# Mutating a minibinder against a WXG100 family type VII secretion target

The target is a WXG100 family type VII secretion target.

Target sequence: MGQVHATQEQLNAMAQRCEDTGQSIARGMAHLLDRIQSLGGAGFQGTANNALQDVSVQLNDGLTKIINALDELAGKMSNASKQYGQHDEDAAQEIRSAAASTGDSSVISILRG

Starting binder: MIESLEKIAKKTFKKLLKKLAKMFEKFFERLKKIAPGQSDRVKYIIRQTKSETERLIRKLLSSA

Folding the sequences together gives this model.
């Protein structure tokens, strides 16, 4: 059946979705930071301006961590997809090796063994 | 039973999006606390930024 290939396609699709999502967040973050600068220019005063800067730094840090986590998730799914393909190939190679080791028609001794 | 890798990936992806949504919620809550008595221009920018942010999050969550 195509169970392994369907899972690989689903993992690859999810990886692409994580990458697309990360790019969307990065663009939104740039726009948000521009809006935050406008708040400072719009007249935040004194300790309120200090609080605005503090909250903005915390937001920027958190957004960056989420973007990095999405990138890591995409990479892990791509690696998992590759392992599925290699695992099937490894199994086929072991089967071929067993048959080749007989050199003749002693397939039954392999199955016994 | 062990969950499929796809289901684990979807759960992790949704978890990250929920963290993103919560971070913005906290940001706007704090912004409202530190901007009392601000001008109409400041209130407008905050409203616009919040609306745009909520649209982005809804779009991301609806594709999950």
């Amino acid at each position: 059946m195509g169970q392994v290939h369907a899972t690989q396609e689903q993992l690859n699709a999810m990886a692409q979705r994580c990458e697309d999502t990360g790019q969307s967040i990065a663009r939104g973050m740039a726009h948000l930071l521009d809006r935050i600068q406008s708040l400072g220019g719009a007249g935040f005063q004194g300790t309120a301006n200090n609080a605005l800067q503090d909250v903005s730094v915390q937001l920027n840090d958190g957004l960056t961590k989420i973007i990095n986590a999405l990138d890591e998730l995409a990479g892990k799914m791509s690696n998992a997809s590759k392992q599925y393909g290699q695992h099937d190939e490894d199994a086929a190679q072991e089967i071929r090796s067993a048959a080749a080791s007989t050199g003749d028609s002693s397939v039954i001794s392999i199955l016994r063994g | 039973m062990i969950e499929s890798l796809e289901k684990i990936a979807k759960k992790t992806f949704k978890k990250l999006l929920k963290k993103l949504a919560k971070m913005f919620e906290k940001f706007f809550e704090r912004l409202k606390k530190i901007a009392p008595g601000q001008s109409d221009r400041v209130k407008y920018i905050i409203r616009q930024t919040k609306s745009e942010t909520e649209r982005l999050i809804r779009k991301l969550l609806s594709s999950a």

All structures and binding effects here were computed rather than measured, and the predictions may be mistaken.

## Phenylalanine 13 to lysine

This mutation was predicted to be tolerated, with no clear gain, so the starting design remained the parent. In the binder's first helix, Phe13 had rested on target Met14, Cys18, Leu70 and Leu73. Lysine left that hydrophobic patch and hydrogen-bonded to target Thr21, close to the like charge of Arg17. New packing elsewhere, including binder Ile2 on target Tyr84, may have compensated.

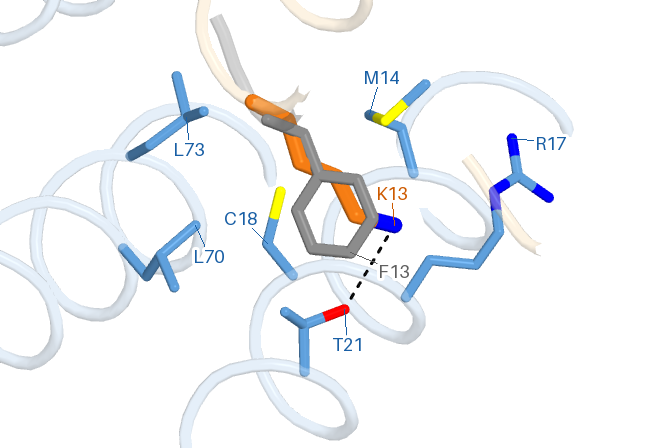
Phenylalanine 13 to lysine, with the old side chain gray, the new one orange, and target residues including Met14, Arg17, Thr21 and Leu70 blue. The close-ups each come from a single predicted structure, whose polar contacts are dashed; some don't hold up in repeat predictions, and the text doesn't count them.

## Threonine 12 to serine, phenylalanine 27 to leucine, arginine 41 to leucine, glutamate 52 to leucine

The mutant was a far poorer predicted binder and could not be placed reliably on the target. In the parent's first helix, Thr12 had touched target Leu73, and Phe27 had covered Val55 and Leu59. Smaller side chains may have underfilled these sites, although the second-helix mutations, at positions without steady contacts, could also have contributed.

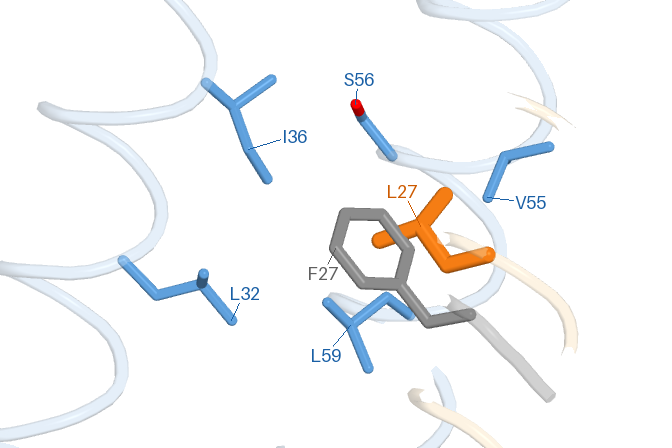
Phenylalanine 27 to leucine, overlaid on the parent's pose, near target Val55 and Leu59.

## Phenylalanine 13 to lysine, leucine 31 to alanine, glutamine 48 to glutamate, alanine 64 to valine

Together these were predicted to be damaging. Of the target residues around binder position 13, lysine kept only Leu70. Binder Ala31 packed against target Leu52, and Glu48 formed a salt bridge with target Arg35, while the terminal Val64 found no steady partner. Since Lys13 alone had been tolerated, the loss probably involved the other mutations, but their contacts did not explain it.

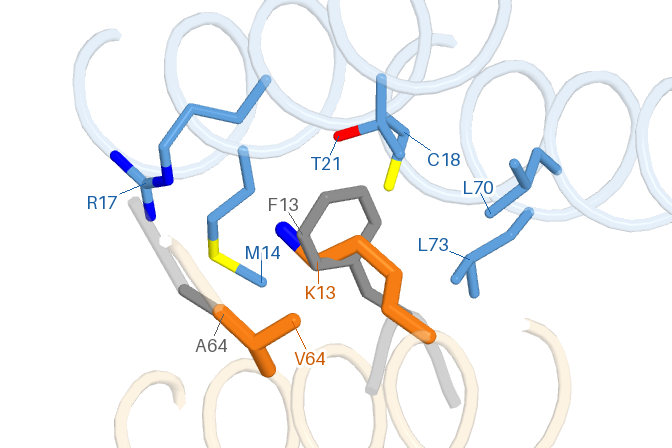
Phenylalanine 13 to lysine and alanine 64 to valine, with target Met14, Arg17 and Leu70.

## Glutamate 6 to leucine, phenylalanine 13 to lysine, leucine 16 to threonine, isoleucine 46 to threonine

This mutant was predicted to bind worse. Its pose shifted, with binder Leu6 gaining target Gln10 and Leu11, Lys13 bonding to target Thr21, and Thr46 grazing target Leu39. At binder position 16, threonine lay on target Ile66 and Leu70, whereas leucine had covered Ala69 and Leu70. Making both 13 and 16 polar may have left too little hydrophobic surface on this turn of the helix.

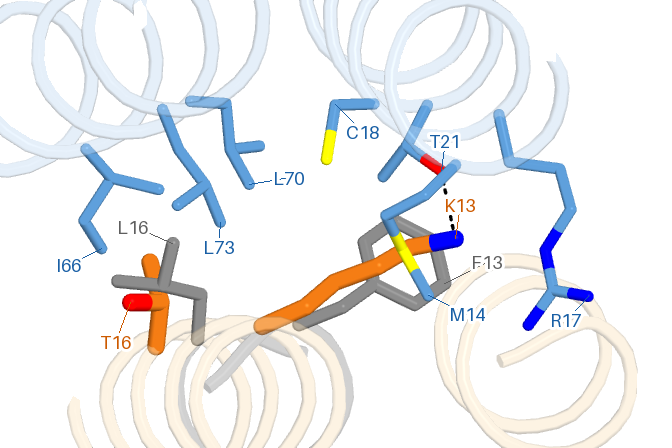
Phenylalanine 13 to lysine and leucine 16 to threonine, beside target Thr21, Ile66 and Leu70.

## Leucine 16 to valine, phenylalanine 24 to tryptophan, serine 39 to leucine, glutamate 52 to phenylalanine

A much poorer predicted binder resulted, with no dependable pose. Valine might have fallen short of target Ala69 and Leu70, which binder Leu16 had reached, and tryptophan might have crowded target Leu59, the partner of Phe24. The binder's loop residue Ser39 and second-helix Glu52 had made no steady contacts.

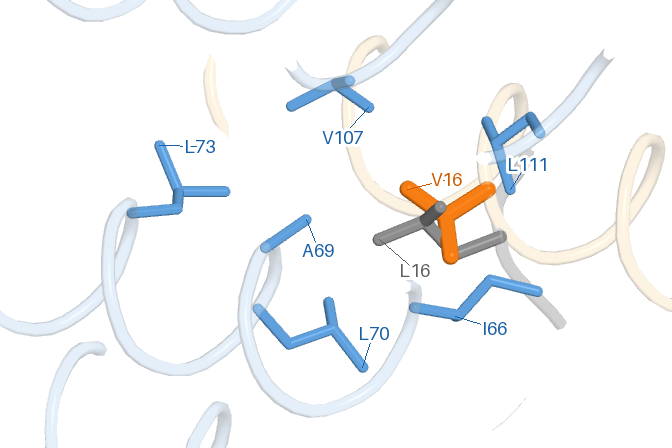
Leucine 16 to valine, near target Ile66, Ala69, Leu70 and Leu73.

## Alanine 64 to glutamine

Predicted binding was essentially unchanged, and the parent was kept. The binder's last residue had been free of steady contacts, and glutamine only brushed target Arg17, probably too lightly to matter.

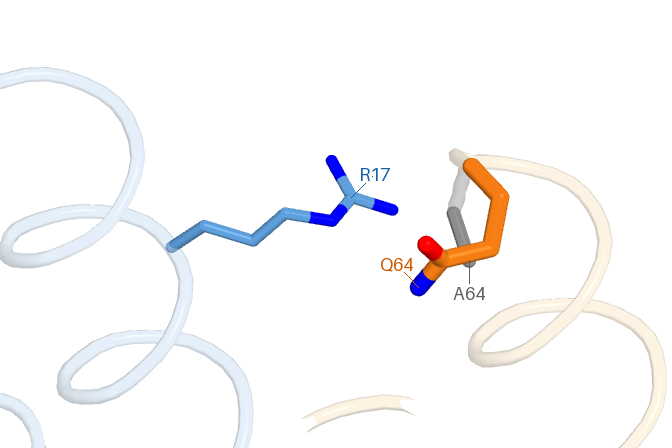
Alanine 64 to glutamine, with target Arg17.

## Methionine 23 to threonine

This mutant was a far better predicted binder and became the parent. Midway along the binder's first helix, Met23 had lain against target Leu59, Gly62 and Leu63; threonine retained Leu59 and Gly62. Glycine has no side chain, so a short residue opposite it may let two helices sit closer. Binder Lys19 now reached target Ile66, despite nearing the like charge of Lys65, and binder Ile57 reached target Ile25.

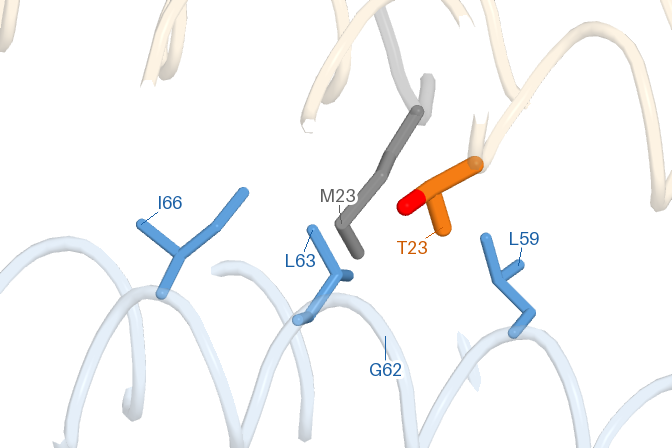
Methionine 23 to threonine, opposite target Leu59, Gly62, Leu63 and Ile66.

## Leucine 16 to glutamate, leucine 20 to isoleucine, arginine 41 to methionine, valine 42 to methionine

The combination was predicted to be severely damaging. The pose changed, and binder position 16 moved from target Ile66 and Leu70 to Leu73, while Ile20 spread from Ile66 onto Ala69 and Leu70. In the second helix, Met41 kept target Leu39, and Met42 exchanged target Phe44 for Leu52 and Val55. Putting a charge on the binder's hydrophobic face at 16 was a plausible cause, though it was not tested alone.

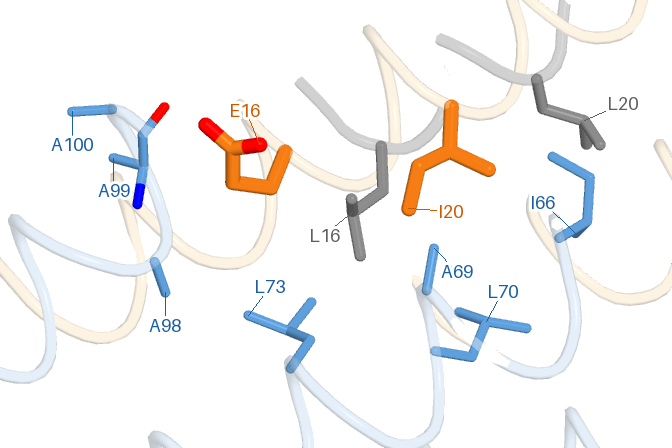
Leucine 16 to glutamate and leucine 20 to isoleucine, with the parent overlaid on the new pose, near target Ile66, Leu70 and Leu73.

## Leucine 16 to threonine, lysine 26 to arginine, tyrosine 44 to arginine, leucine 61 to phenylalanine

The mutant was predicted to bind far worse, and its placement was uncertain. Of the binder residues replaced, only Leu16 had made steady contacts, with target Ile66 and Leu70. Suspicion therefore fell on the shorter, more polar threonine, although the others might have affected the binder's fold.

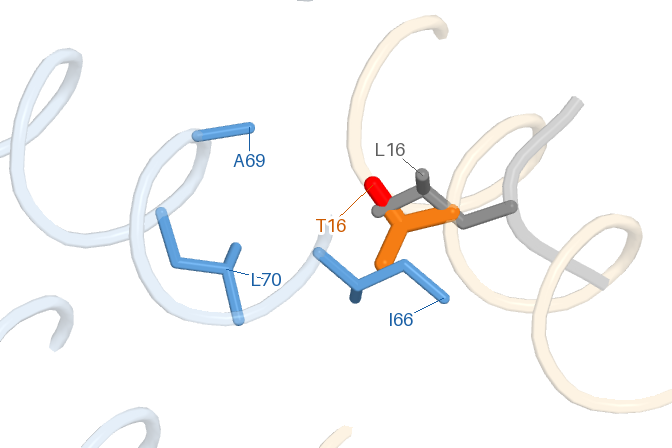
Leucine 16 to threonine, facing target Ile66, Ala69 and Leu70.

## Isoleucine 2 to leucine

This swap was predicted to be neutral and was not adopted. Near the binder's amino terminus, leucine preserved isoleucine's packing on target Gln10 and Leu11 but lost Thr7. The branching of this side chain apparently mattered little.

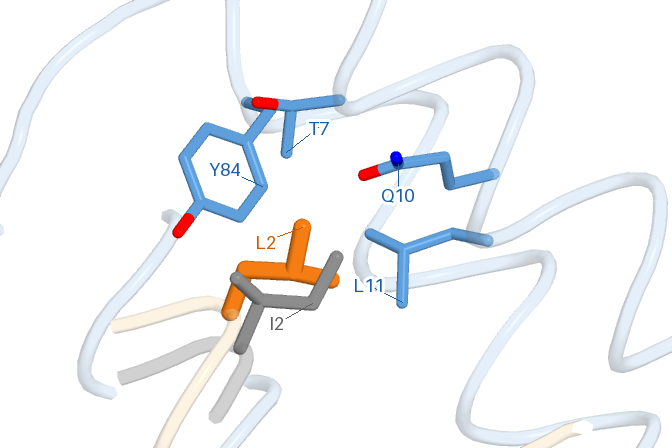
Isoleucine 2 to leucine, beside target Thr7, Gln10, Leu11 and Tyr84.

## Isoleucine 8 to glutamate, leucine 20 to alanine, phenylalanine 24 to tyrosine, leucine 61 to phenylalanine

These mutations were predicted to be advantageous, and all four passed into the new parent. Binder Ala20 still touched target Ile66, while Tyr24 lay against target Leu32 and Leu63 instead of phenylalanine's partner, Leu59. The pose shifted, bringing binder Ile2 onto target Tyr84 and Ala9 onto Met77. Positions 8 and 61 made no steady contacts before or after. A smaller residue at 20 and a repositioned ring at 24 may have improved the fit, but neither effect was isolated.

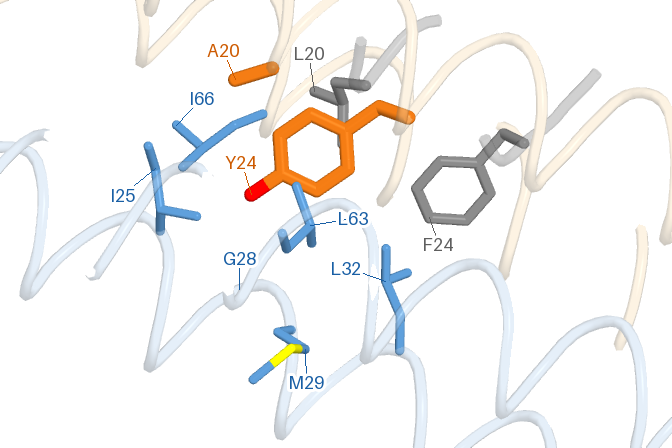
Phenylalanine 24 to tyrosine and leucine 20 to alanine, with the previous parent overlaid on the new pose, near target Leu32, Leu63 and Ile66.

## Isoleucine 2 to methionine, threonine 23 to valine, phenylalanine 27 to aspartate, valine 42 to tryptophan

This was a much poorer predicted binder, lacking a credible pose. Binder Phe27 had nestled among target Leu32, Ile36, Val55 and Leu59, where burying aspartate's charge would be costly. Tryptophan might also have overfilled the place of Val42 against target Leu39 and Phe44. The changes at 2, beside target Leu11, and 23, beside Gly62, were chemically milder.

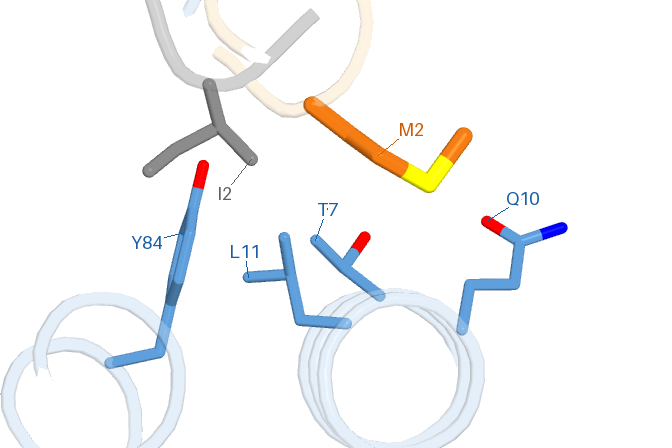
Isoleucine 2 to methionine, near target Thr7, Leu11 and Tyr84.

## Isoleucine 2 to phenylalanine

The mutant was predicted to bind about as well as the parent, which was retained. Binder Ile2 had touched target Thr7, Leu11 and Tyr84, yet phenylalanine held none of them steadily. Those contacts therefore seemed dispensable.

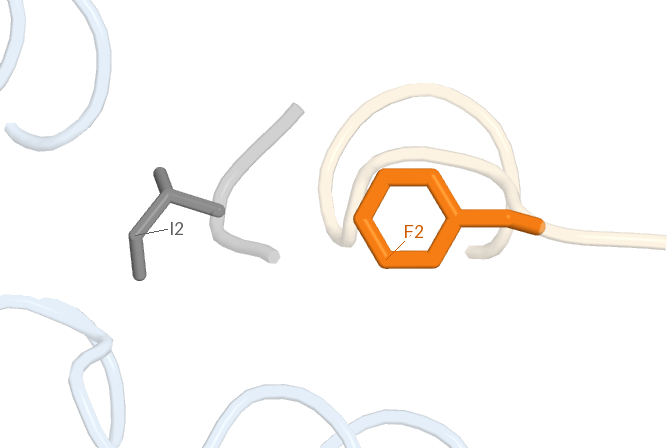
Isoleucine 2 to phenylalanine, with the parent overlaid on the new pose and no target residue near enough to draw.

## Alanine 20 to methionine, isoleucine 34 to phenylalanine, glutamate 52 to threonine, leucine 56 to asparagine

Heavy damage to binding was predicted, and no trustworthy pose emerged. Larger side chains may have crowded the sites of binder Ala20, on target Ile66, and Ile34, on target Phe44, Ala51 and Leu52. The second helix also gave up Glu52, which had hydrogen-bonded to target His31, and Leu56, which had covered target Gly28 and Leu32. Any of these could have contributed.

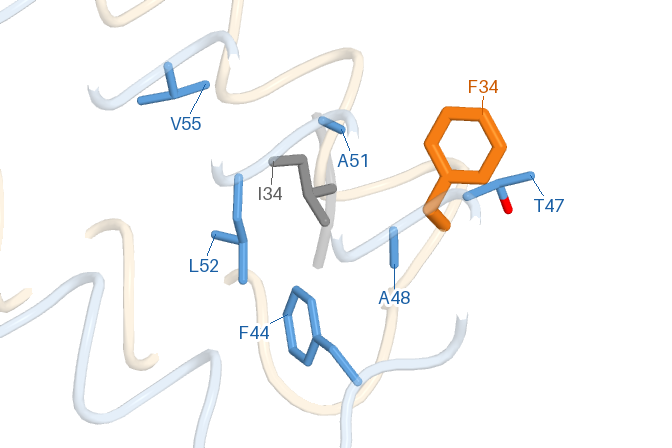
Isoleucine 34 to phenylalanine, overlaid on the parent's pose, among target Phe44, Ala51 and Leu52.

## Lysine 19 to aspartate

On its own, this mutation made a far poorer predicted binder. Both side chains touched target Ile66, but the pose moved, and binder Glu6, Ala9 and Phe13 lost target Gln10, Met77 and Arg17, respectively, while other contacts formed. The contacts offered no clear cause. Lysine's long aliphatic stem may suit Ile66 better, and aspartate is also less favorable within a helix.

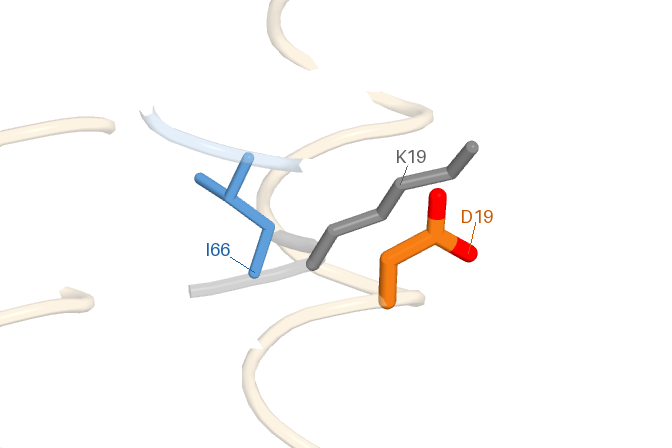
Lysine 19 to aspartate, against target Ile66.

## Isoleucine 34 to valine

The smaller residue was predicted to be tolerated, without displacing the parent. At the end of the binder's first helix, valine still reached target Phe44, Ala51 and Leu52, although binder Leu31 lost target Leu39. Either branched hydrophobic residue appeared sufficient.

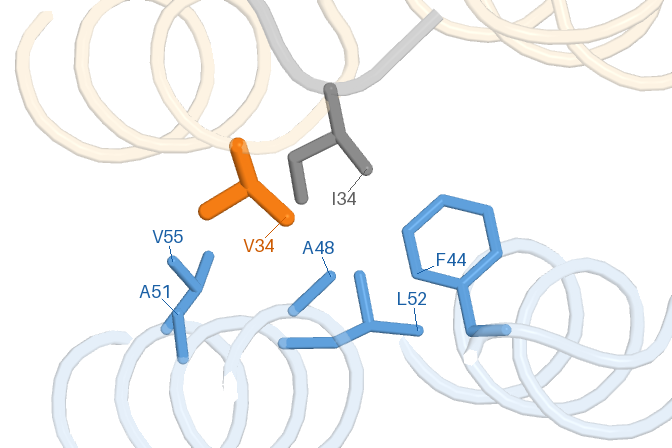
Isoleucine 34 to valine, with target Phe44, Ala51 and Leu52.

## Isoleucine 2 to serine, glutamate 3 to lysine, lysine 59 to histidine, leucine 60 to alanine

The mutant was predicted to bind worse. Binder Ser2 lost target Leu11 but hydrogen-bonded to Thr7 and, through the backbone, Tyr84. Positions 3 and 59 lost only faint contacts. Late in the second helix, Leu60 had packed on target Ile25, whereas alanine merely skimmed Thr21. Given the earlier tolerance at position 2, this lost packing was a reasonable suspect.

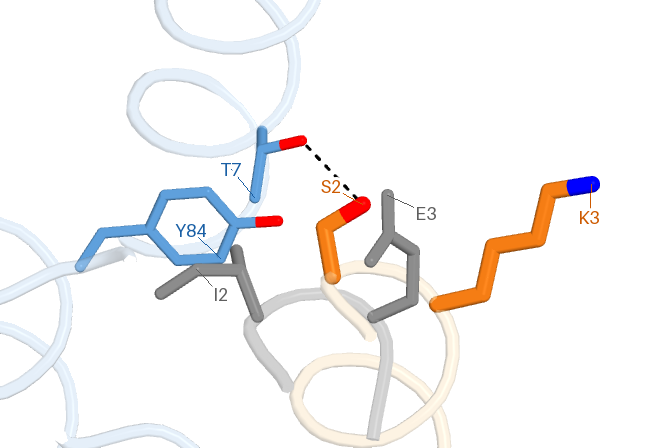
Isoleucine 2 to serine and glutamate 3 to lysine, with the parent overlaid on the new pose, near target Thr7 and Tyr84.

## Phenylalanine 13 to leucine, leucine 16 to glutamine, lysine 19 to proline, leucine 56 to isoleucine

These were predicted to be highly damaging, leaving the pose unresolved. Proline at 19 could have kinked the binder's first helix beside target Ile66, and glutamine replaced the nonpolar cover that Leu16 gave Ile66, Ala69 and Leu70. The changes at 13, near target Met14, and 56, near Leu32, kept hydrophobic character but altered shape.

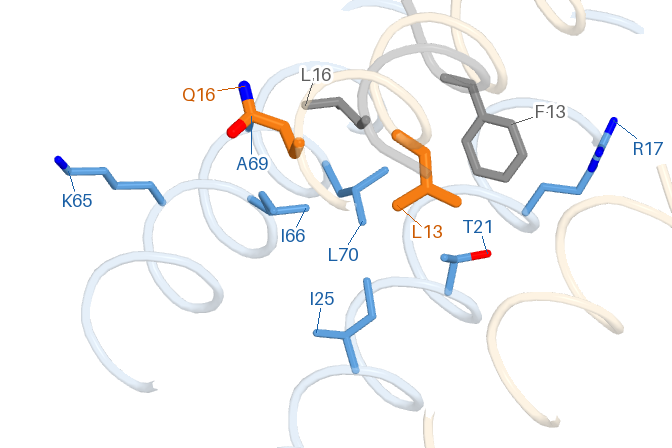
Phenylalanine 13 to leucine and leucine 16 to glutamine, overlaid on the parent's pose, near target Arg17, Thr21, Ile66 and Leu70.

## Glutamate 6 to lysine, phenylalanine 13 to tyrosine, tyrosine 24 to phenylalanine, arginine 30 to lysine

The mutant was predicted to bind much worse. In a shifted pose, binder Lys6 lost target Gln10, and Tyr13 held nothing of the patch around target Met14, Cys18 and Leu70. Binder Phe24 traded target Leu32 for Leu59, while Lys30 preserved the hydrogen bond to target Gln58. Tyrosine's hydroxyl may have fitted poorly at 13, but lysine's earlier tolerance there argued against blaming polarity alone.

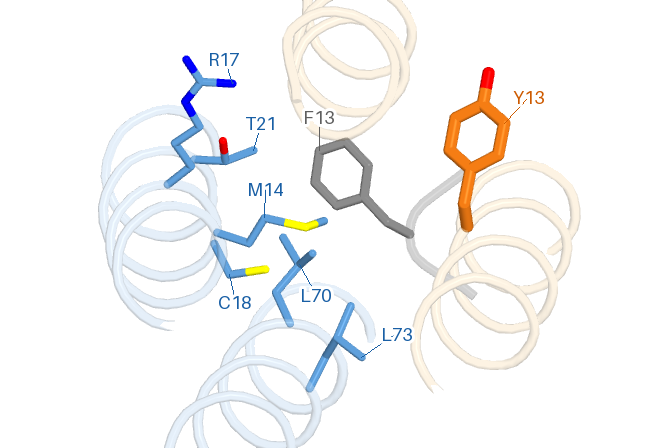
Phenylalanine 13 to tyrosine, with target Met14, Arg17, Cys18 and Leu70.

## The resulting design and the target's preferences

The best design, a far better predicted binder than the start, had a confidently modelled interface. It combined methionine 23 to threonine with isoleucine 8 to glutamate, leucine 20 to alanine, phenylalanine 24 to tyrosine and leucine 61 to phenylalanine.

Final binder: MIESLEKEAKKTFKKLLKKAAKTYEKFFERLKKIAPGQSDRVKYIIRQTKSETERLIRKLFSSA

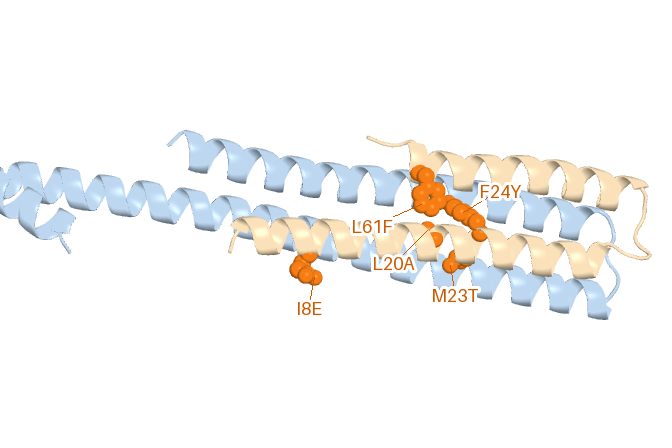
The final complex, with the target pale blue, the binder pale orange and the side chains that differ from the start as orange spheres.

The predictions favored a largely hydrophobic first helix with carefully sized side chains. The clearest gain came from a short residue, threonine, at binder position 23 opposite target Gly62. Alanine at 20 against target Ile66 and tyrosine at 24 against Leu32 and Leu63 were favored as part of a group. Binder Leu16, on target Ile66, Ala69 and Leu70, and Phe27, among Leu32, Ile36, Val55 and Leu59, appeared to carry the interface, since every mutant replacing either fared worse, though always with other changes present.

Isoleucine or valine suited binder position 34 beside target Phe44. In the second helix, the models supported keeping Val42, Leu56 and Leu60 for packing, and Gln48 and Glu52 for hydrogen bonds to target Arg35 and His31. Positions 2 and 64 were permissive, and 13 accepted lysine in the starting design. The predictions argued directly against aspartate at 19 and, more tentatively, against charge at 16 or 27, bulk at 20, 34 or 42, and proline within the first helix.